Designing a minibinder against a STAS/SEC14 domain-containing protein

The target is a STAS/SEC14 domain-containing protein from Flavobacteriaceae, possibly a single domain of it. The site is a largely helical surface, bordered by loops, that mixes hydrophobic and charged side chains.

Target sequence: MKILKLPYGKIFILEENIAEVIIDEGVVMDATMIDHYHEVLKSNLKAPFSLLVNKKHSYSYDFYAQKNLATIGEIVSMAVVAYNQVASMTTEILDKLPRKSAWNLKIFSDREEALKWIVHEQNKNKVTKS

Starting binder, 65 residues: NKDDDDDDKKELFEIAKKMLKYMREAMENNGNNKVLRKAYDAMKEAYEKKDAEKIYKAYEKFPTI

Computed backbone of the complex, before any changes:
């Protein structure tokens, strides 16, 4: 399993088209970090790809990062694993905020259920050869 | 494509207003949570004062877990 160590967290390449993302405790993601994050994903995954956002730690986004987070077309789904009510409620709030493109996002309390959903979403996108 | 900074500031206030609404609704529907209430109070104070810098700071402290 390929593990990418970044200044703000880690990305685990689970499959060619699925990555798990764990952001470090206390990070405030900014526009530069989001741009770098998107380039790392595109360079290490086969599009279209899905993300398992595993919220093991408490982190946040500045205003500009939130506007641009996960708005690249290569991302077809995001499963967010939230381990408490606060994480779940704040993720729902963020999902409702306006941005350039809507997220295909679902919130789970169980990592295995999140991964099953991702596999299902990926299978929907394998109608064509590539 | 003129003066994008003014548009960003207008958007900042509009998003802050929406966050306050959504945080209030979440607490009403799911019970008053101390962490979310603290984030709400900080954003509300910044928004009422129309202090963009404080809104940016309150936004950064919003718990994205």
């Amino acid at each position: 399993m390929k593990i990418l160590k970044l200044p703000y967290g880690k990305i685990f390449i689970l499959e060619e088209n699925i990555a798990e993302v764990i952001i470090d405790e206390g990070v405030v993601m900014d526009a530069t970090m989001i741009d770098h994050y998107h380039e790392v994903l595109k360079s290490n995954l086969k599009a279209p790809f899905s993300l398992l956002v595993n919220k093991k730690h408490s982190y946040s986004y500045d205003f500009y990062a939130q506007k641009n987070l996960a708005t690249i077309g290569e991302i077809v789904s995001m499963a967010v694993v939230a381990y408490n009510q606060v994480a779940s409620m704040t993720t729902e709030i963020l999902d409702k905020l306006p941005r350039k493109s809507a997220w295909n996002l679902k919130i789970f309390s169980d990592r295995e259920e999140a991964l099953k959903w991702i596999v299902h979403e990926q299978n929907k996108n394998k109608v064509t050869k590539s | 494509n003129k003066d994008d900074d003014d548009d960003d500031k207008k958007e900042l206030f509009e998003i802050a207003k929406k966050m306050l609404k959504y945080m209030r609704e979440a607490m009403e529907n799911n019970g008053n949570n101390k962490v979310l209430r603290k984030a709400y109070d900080a954003m509300k104070e910044a928004y009422e004062k129309k202090d963009a810098e404080k809104i940016y700071k309150a936004y950064e402290k919003f718990p994205t877990i």

Binder helix 1 runs from target Phe63 and Lys67 past Leu97 and Ile93 to Met89. Helix 2 meets target Val86, Met89 and Ile93, helix 3 lies near Asp62 and Phe63, and the tail follows the target loop around Tyr59. All structures and outcomes here are computed predictions, not measurements. Each round makes replacements in the best binder so far, called the parent sequence, and they are carried forward only where stated.

Round 1. Binder Glu11 touches target Phe63 and forms a salt bridge with Lys67, while binder Met19 rests against target Leu97. What does p.Glu11Arg/p.Met19His do? Result: Predicted binding is greatly reduced, and no reliable bound arrangement emerges. Arginine may repel Lys67, and histidine may suit the leucine poorly, but the effects cannot be separated.

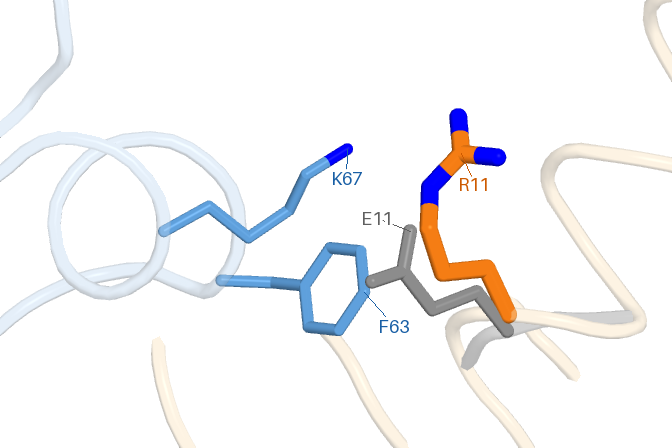
The p.Glu11Arg replacement, overlaid on the parent's pose, with the old side chain gray, the new one orange, and target Phe63 and Lys67 blue. These views use one predicted model apiece and draw its polar contacts as dashes; the text counts only contacts that most of the models share.

Round 2. What if p.Glu11Asp shortens the acidic side chain beside target Phe63 and Lys67? Result: Predicted binding is essentially unchanged. Aspartate keeps the salt bridge but leaves Phe63, suggesting that charge matters more here than reach.

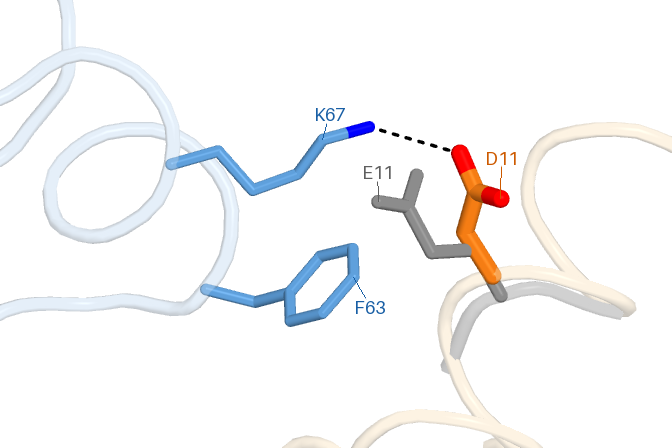
The p.Glu11Asp replacement beside target Phe63 and Lys67.

Round 3. Binder Asp8 grazes target Tyr64, and binder Tyr22 lies across target Ile93, Lys96 and Leu97. How does p.Asp8Phe/p.Tyr22Trp fare? Result: The pair is computed to be strongly unfavorable. The binder cannot be placed with confidence, so no contacts explain the loss, although tryptophan may be too bulky.

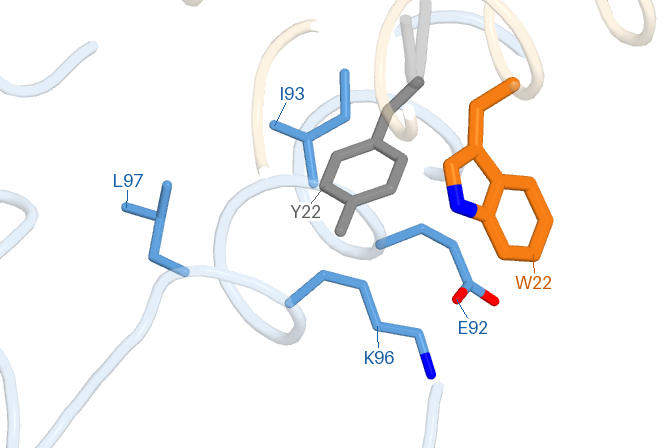
The p.Tyr22Trp replacement with target Glu92, Ile93, Lys96 and Leu97.

Round 4. Late in helix 1, binder Asn30 touches target Met89. What follows from p.Asn30Arg? Result: Predicted binding is improved, and this becomes the parent sequence. Arginine keeps Met89 and adds a salt bridge to target Glu92, a hydrogen bond to Ser88 and a backbone hydrogen bond to Gln85. Its length and positive charge probably suit this polar edge of the hydrophobic patch.

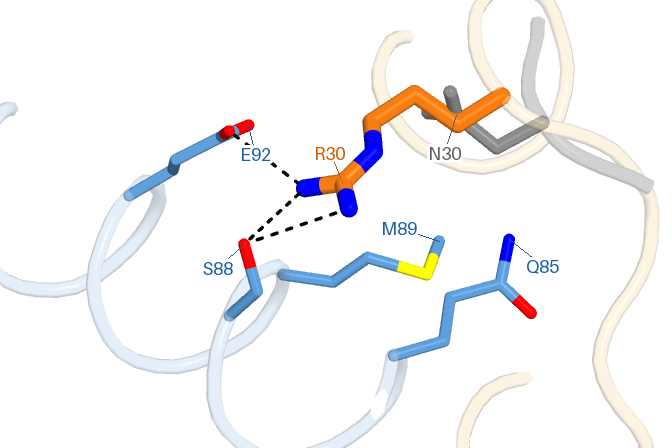
The p.Asn30Arg replacement with target Gln85, Ser88, Met89 and Glu92.

Round 5. Binder Lys18 leans on target Pro98, while binder Ala26 only brushes target Met89 and Ile93. What is the effect of p.Lys18Ser/p.Ala26Glu? Result: Predicted binding is sharply reduced, leaving no dependable model of the complex. Serine may fall short of the proline, or glutamate may force a charge against hydrophobic side chains.

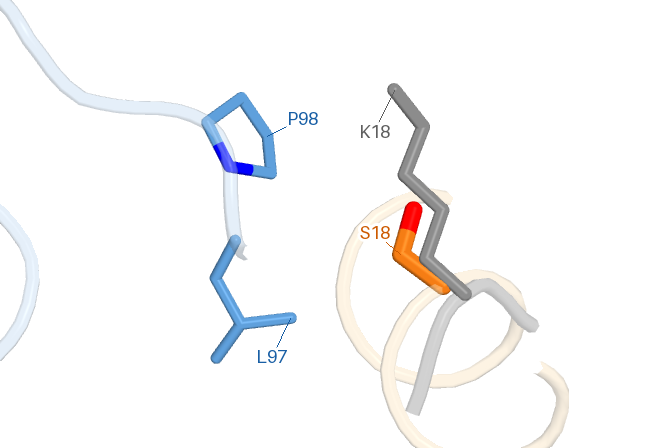
The p.Lys18Ser replacement, overlaid on the parent's pose, near target Leu97 and Pro98.

Round 6. The ring of binder Tyr22 covers target Ile93, Lys96 and Leu97. What happens with the smaller side chain of p.Tyr22Leu? Result: Predicted binding stays about level, and tyrosine is retained. Leucine holds Ile93 and Lys96 but not Leu97, while binder Thr64 gains a backbone hydrogen bond to target Lys55. The changes may offset each other.

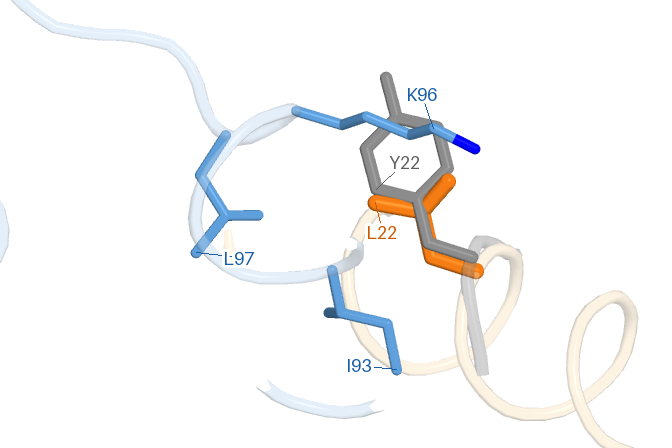
The p.Tyr22Leu replacement against target Ile93, Lys96 and Leu97.

Round 7. Binder Tyr22 sits on that same patch, and Tyr56 in helix 3 contacts target Phe63 and Tyr64, hydrogen bonding to the latter. What does p.Tyr22Trp/p.Tyr56Leu bring? Result: The combination is computed to be highly unfavorable. Tryptophan misses target Leu97, leucine cannot make the hydrogen bond, and binder Lys18, Leu36 and Glu60 lose packing. The interface seems to loosen broadly, and either replacement could be responsible.

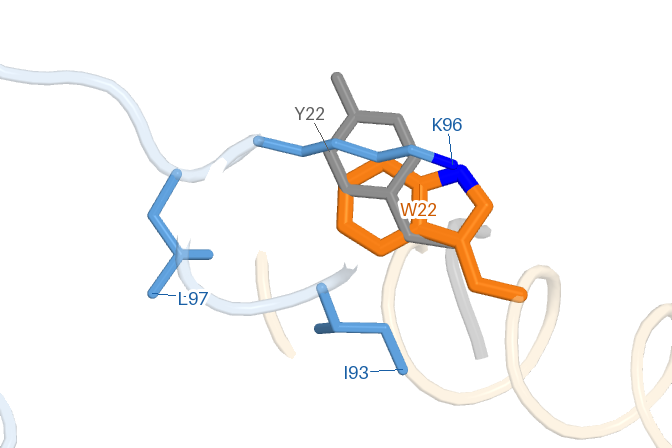
The p.Tyr22Trp replacement against target Ile93, Lys96 and Leu97.

Round 8. In helix 3, binder Glu60 bonds through its backbone to target Ser60 and lies against the like-charged Asp62. Does reversing the charge with p.Glu60Lys matter? Result: Predicted binding is about the same. Lysine keeps the backbone bond and touches target Val28 and Asp62 without forming a salt bridge, so charge appears to count for little here.

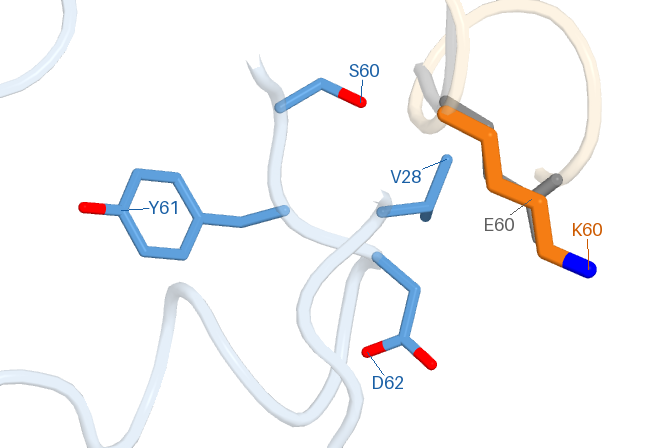
The p.Glu60Lys replacement with target Val28, Ser60, Tyr61 and Asp62.

Round 9. Binder Leu12, in helix 1, sits against target Phe63. How does the aromatic replacement p.Leu12Tyr compare? Result: Predicted binding is reduced. Tyrosine keeps Phe63 and hydrogen bonds to target Tyr64, but binder Ile15 loses target Leu97. The larger ring may nudge the helix, costing more than the new bond returns.

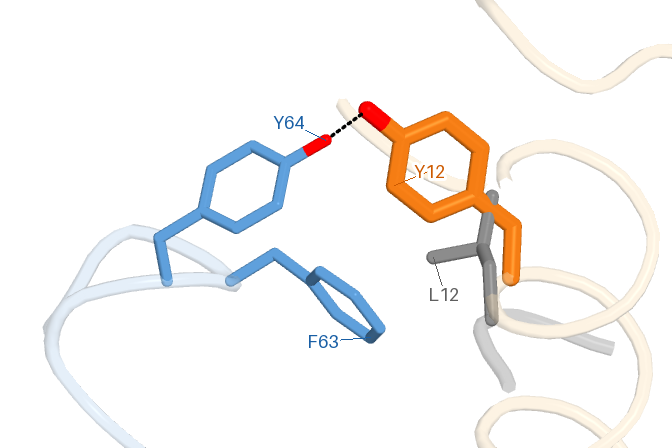
The p.Leu12Tyr replacement beside target Phe63 and Tyr64.

Round 10. Binder Ala26, in helix 1, makes only glancing contact with target Met89 and Ile93. What comes of p.Ala26Val? Result: The replacement is computed to be favorable and joins the parent sequence. Valine nestles against target Met89, Glu92 and Ile93, probably filling space that alanine leaves open. Binder Ile65 also gains a main-chain hydrogen bond with target Ala87.

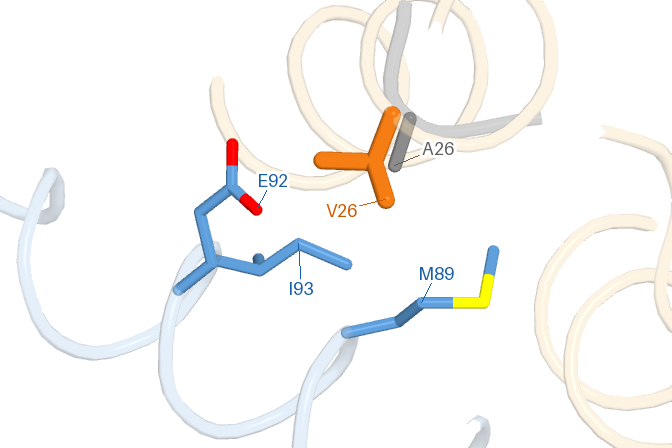
The p.Ala26Val replacement with target Met89, Glu92 and Ile93.

Round 11. Binder Arg30 engages target Gln85, Ser88, Met89 and Glu92, and binder Glu60 meets target Val28, Ser60 and Asp62. What if p.Arg30Val/p.Glu60Met makes both hydrophobic? Result: Predicted binding is greatly reduced. Methionine preserves the contacts of glutamate, whereas valine keeps only Met89, and binder Val26 and Leu36 lose some packing. Losing arginine's polar bonds is the likelier cause, though it is not tested alone.

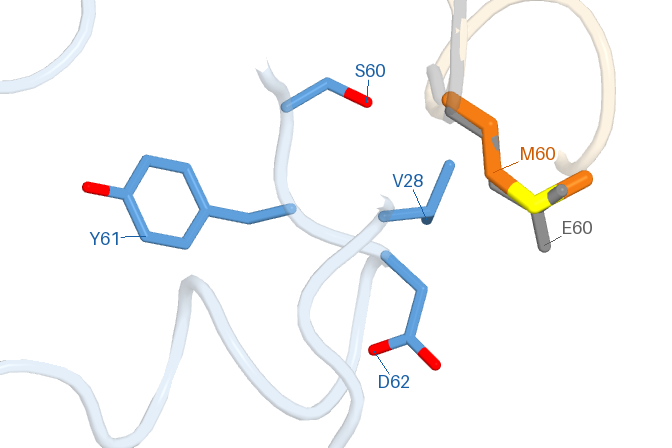
The p.Glu60Met replacement with target Val28, Ser60, Tyr61 and Asp62.

Round 12. In the tail, binder Thr64 touches target Tyr59 and hydrogen bonds to its backbone. What happens when p.Thr64Gly removes the side chain? Result: Predicted binding is effectively unchanged, so threonine stays. Glycine makes a backbone hydrogen bond to target Thr90 instead, perhaps an even trade.

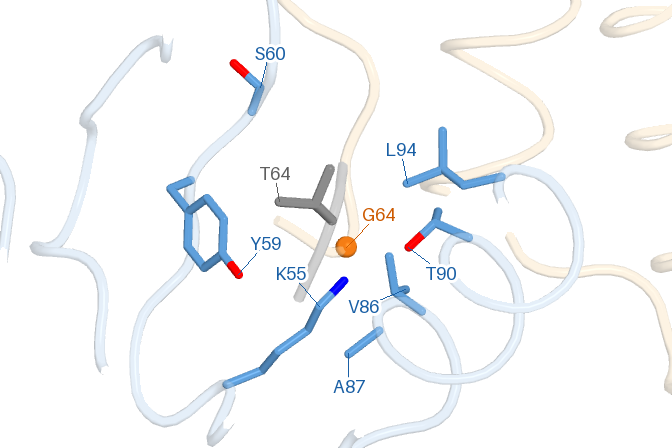
The p.Thr64Gly replacement amid target residues including Lys55, Tyr59 and Thr90.

Round 13. Binder Ile15, in helix 1, lies between target Phe63 and Pro98. Where does p.Ile15Tyr lead? Result: It is computed to be unfavorable. Tyrosine keeps both partners, reaches target Lys67 and Leu97, and hydrogen bonds to the Pro98 backbone. These added contacts do not explain the decline, although crowding is possible.

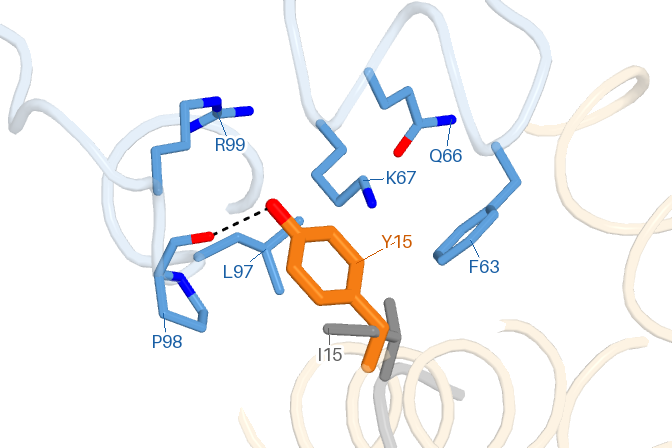
The p.Ile15Tyr replacement amid target residues including Phe63, Lys67, Leu97 and Pro98.

Round 14. Binder Glu11 pairs with target Lys67 and touches Phe63, while binder Glu60 meets target Val28, Ser60 and Asp62. How does p.Glu11Lys/p.Glu60Tyr turn out? Result: Predicted binding is steeply reduced. Tyrosine retains the old contacts, but Lys11 finds no lasting partner, and binder Ile65 loses its bond to target Ala87. Repulsion from Lys67 would fit rounds 1 and 2, although a positive residue is never tried here alone.

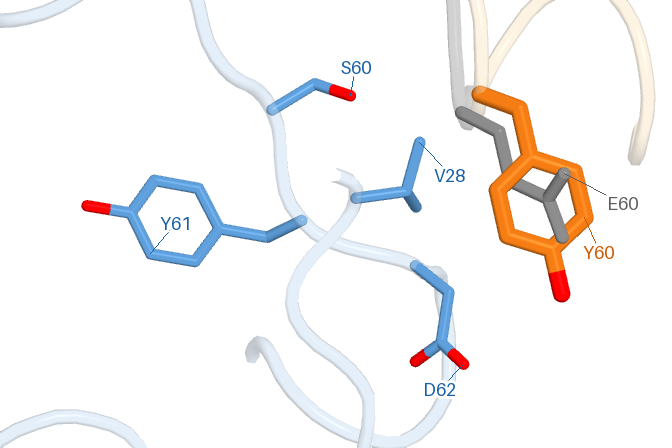
The p.Glu60Tyr replacement with target Val28, Ser60, Tyr61 and Asp62.

Round 15. Binder Asn33, in the loop after helix 1, touches target Met89. What difference does p.Asn33His make? Result: There is no appreciable change in predicted binding. Histidine keeps Met89, adds packing against target Gln85 and Val86, and hydrogen bonds to Gln85. These contacts may be too exposed to water to add much.

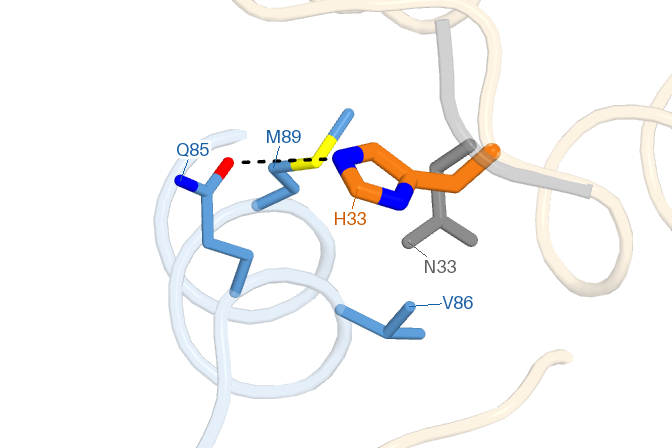
The p.Asn33His replacement near target Gln85, Val86 and Met89.

Round 16. What if p.Leu12Lys puts a charge where binder Leu12 meets target Phe63? Result: Lysine is computed to be very unfavorable, and the binder's placement becomes uncertain. A long, charged side chain may be hard to accommodate beside the aromatic ring.

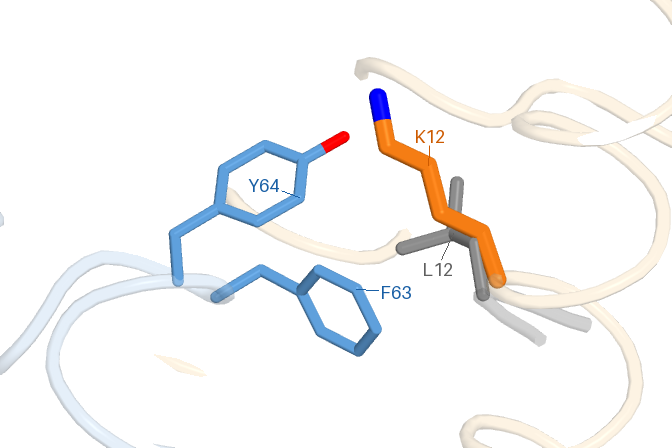
The p.Leu12Lys replacement, overlaid on the parent's pose, beside target Phe63 and Tyr64.

Round 17. Binder Leu12 contacts target Phe63, and binder Thr64 holds target Tyr59. What does shrinking both with p.Leu12Ser/p.Thr64Gly do? Result: Predicted binding is improved, and both enter the parent sequence. Serine still touches Phe63, and the glycine backbone bonds to target Lys55 and Tyr59. Binder Ile65 gains backbone bonds to target Tyr59 and Tyr61 and trades packing against Ser58 for Leu69, while binder Pro63 loses its bond to target Thr90. Glycine's flexibility may let the tail resettle, but it is neutral alone in round 12, so the gain seems to need serine, by itself or in combination.

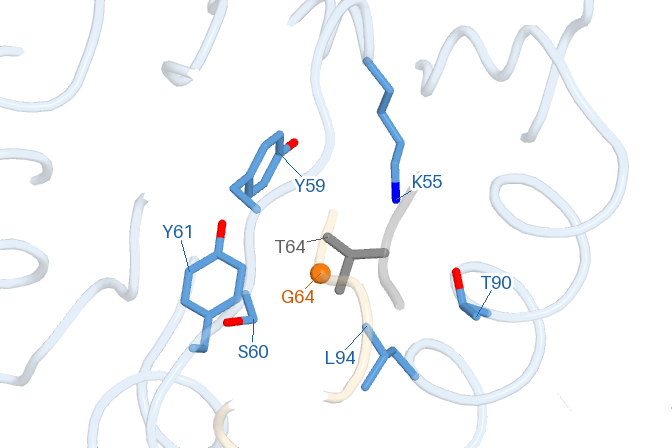
The p.Thr64Gly replacement amid target residues including Lys55, Tyr59 and Tyr61.

Round 18. Binder Tyr22 still spans target Ile93, Lys96 and Leu97. How does p.Tyr22Leu behave in the current parent sequence? Result: This time predicted binding is greatly reduced. Leucine moves to target Met89 and Thr90, binder Ile15 and Phe62 lose packing, and binder Gly64 loses its bond to target Tyr59. The binder appears to shift, so the tolerance seen in round 6 probably depends on the surrounding sequence.

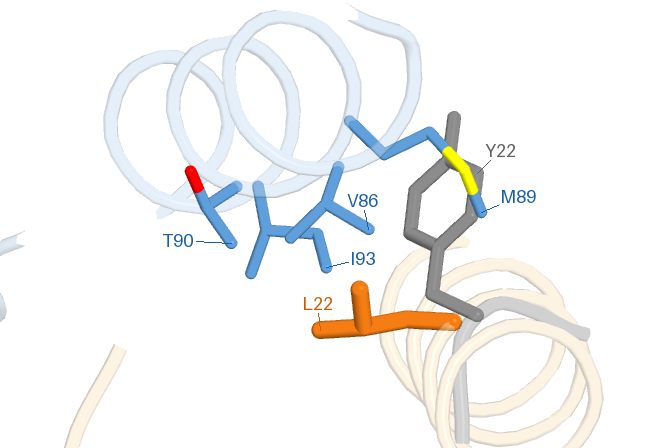
The p.Tyr22Leu replacement, with the old binder overlaid on the new pose, near target Val86, Met89, Thr90 and Ile93.

Round 19. Binder Ala58, in helix 3, has no persistent contact with the target. Does adding a hydroxyl through p.Ala58Ser alter anything? Result: Predicted binding is practically unchanged, and alanine remains. Serine also stays clear of the target, the likely reason, although binder Asn33 picks up target Val86.

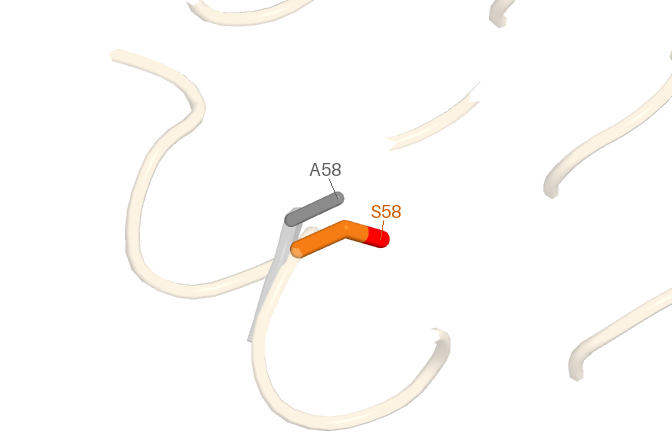
The p.Ala58Ser replacement, with no target residue near enough to draw.

The best design overall comes from round 17 and carries p.Leu12Ser/p.Ala26Val/p.Asn30Arg/p.Thr64Gly. Its predicted binding is greatly improved over the start, and its interface is modelled with confidence.

Final sequence: NKDDDDDDKKESFEIAKKMLKYMREVMENRGNNKVLRKAYDAMKEAYEKKDAEKIYKAYEKFPGI

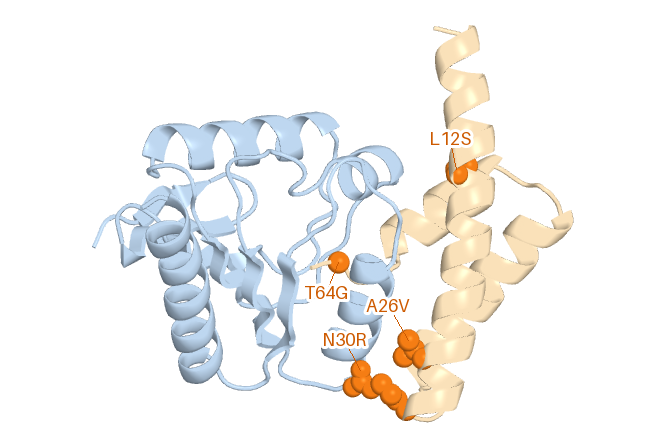
The final complex, with the target pale blue, the binder pale orange, and side chains that differ from the start as orange spheres.

The predictions favor a binder whose first helix lays a hydrophobic face along target Phe63, Met89, Ile93, Leu97 and Pro98. Binder Ile15, Met19, Tyr22, Met23 and Val26 supply it, with valine preferred to alanine at 26 and tyrosine the safest choice at 22. Complementary charges flank this face: an acid at binder position 11 for target Lys67, and arginine at 30 for target Glu92 and Ser88.

In the tail, the favored design sets hydrophobic Phe62 and Ile65 against target Leu94 and its neighbors, and offers backbone hydrogen bonds to target Lys55, Tyr59 and Tyr61. Glycine at binder position 64 is favored when accompanied by serine at 12. The single replacements at binder positions 33, 58 and 60 make little predicted difference.

The predictions argue against tyrosine or lysine at binder position 12, tyrosine at 15 and, in the final sequence, leucine at 22. Positive charge at 11, tryptophan at 22, glutamate at 26 and valine at 30 are also suspect, though each is seen only alongside another replacement. On this surface, matching size and charge appears to matter more than adding contacts.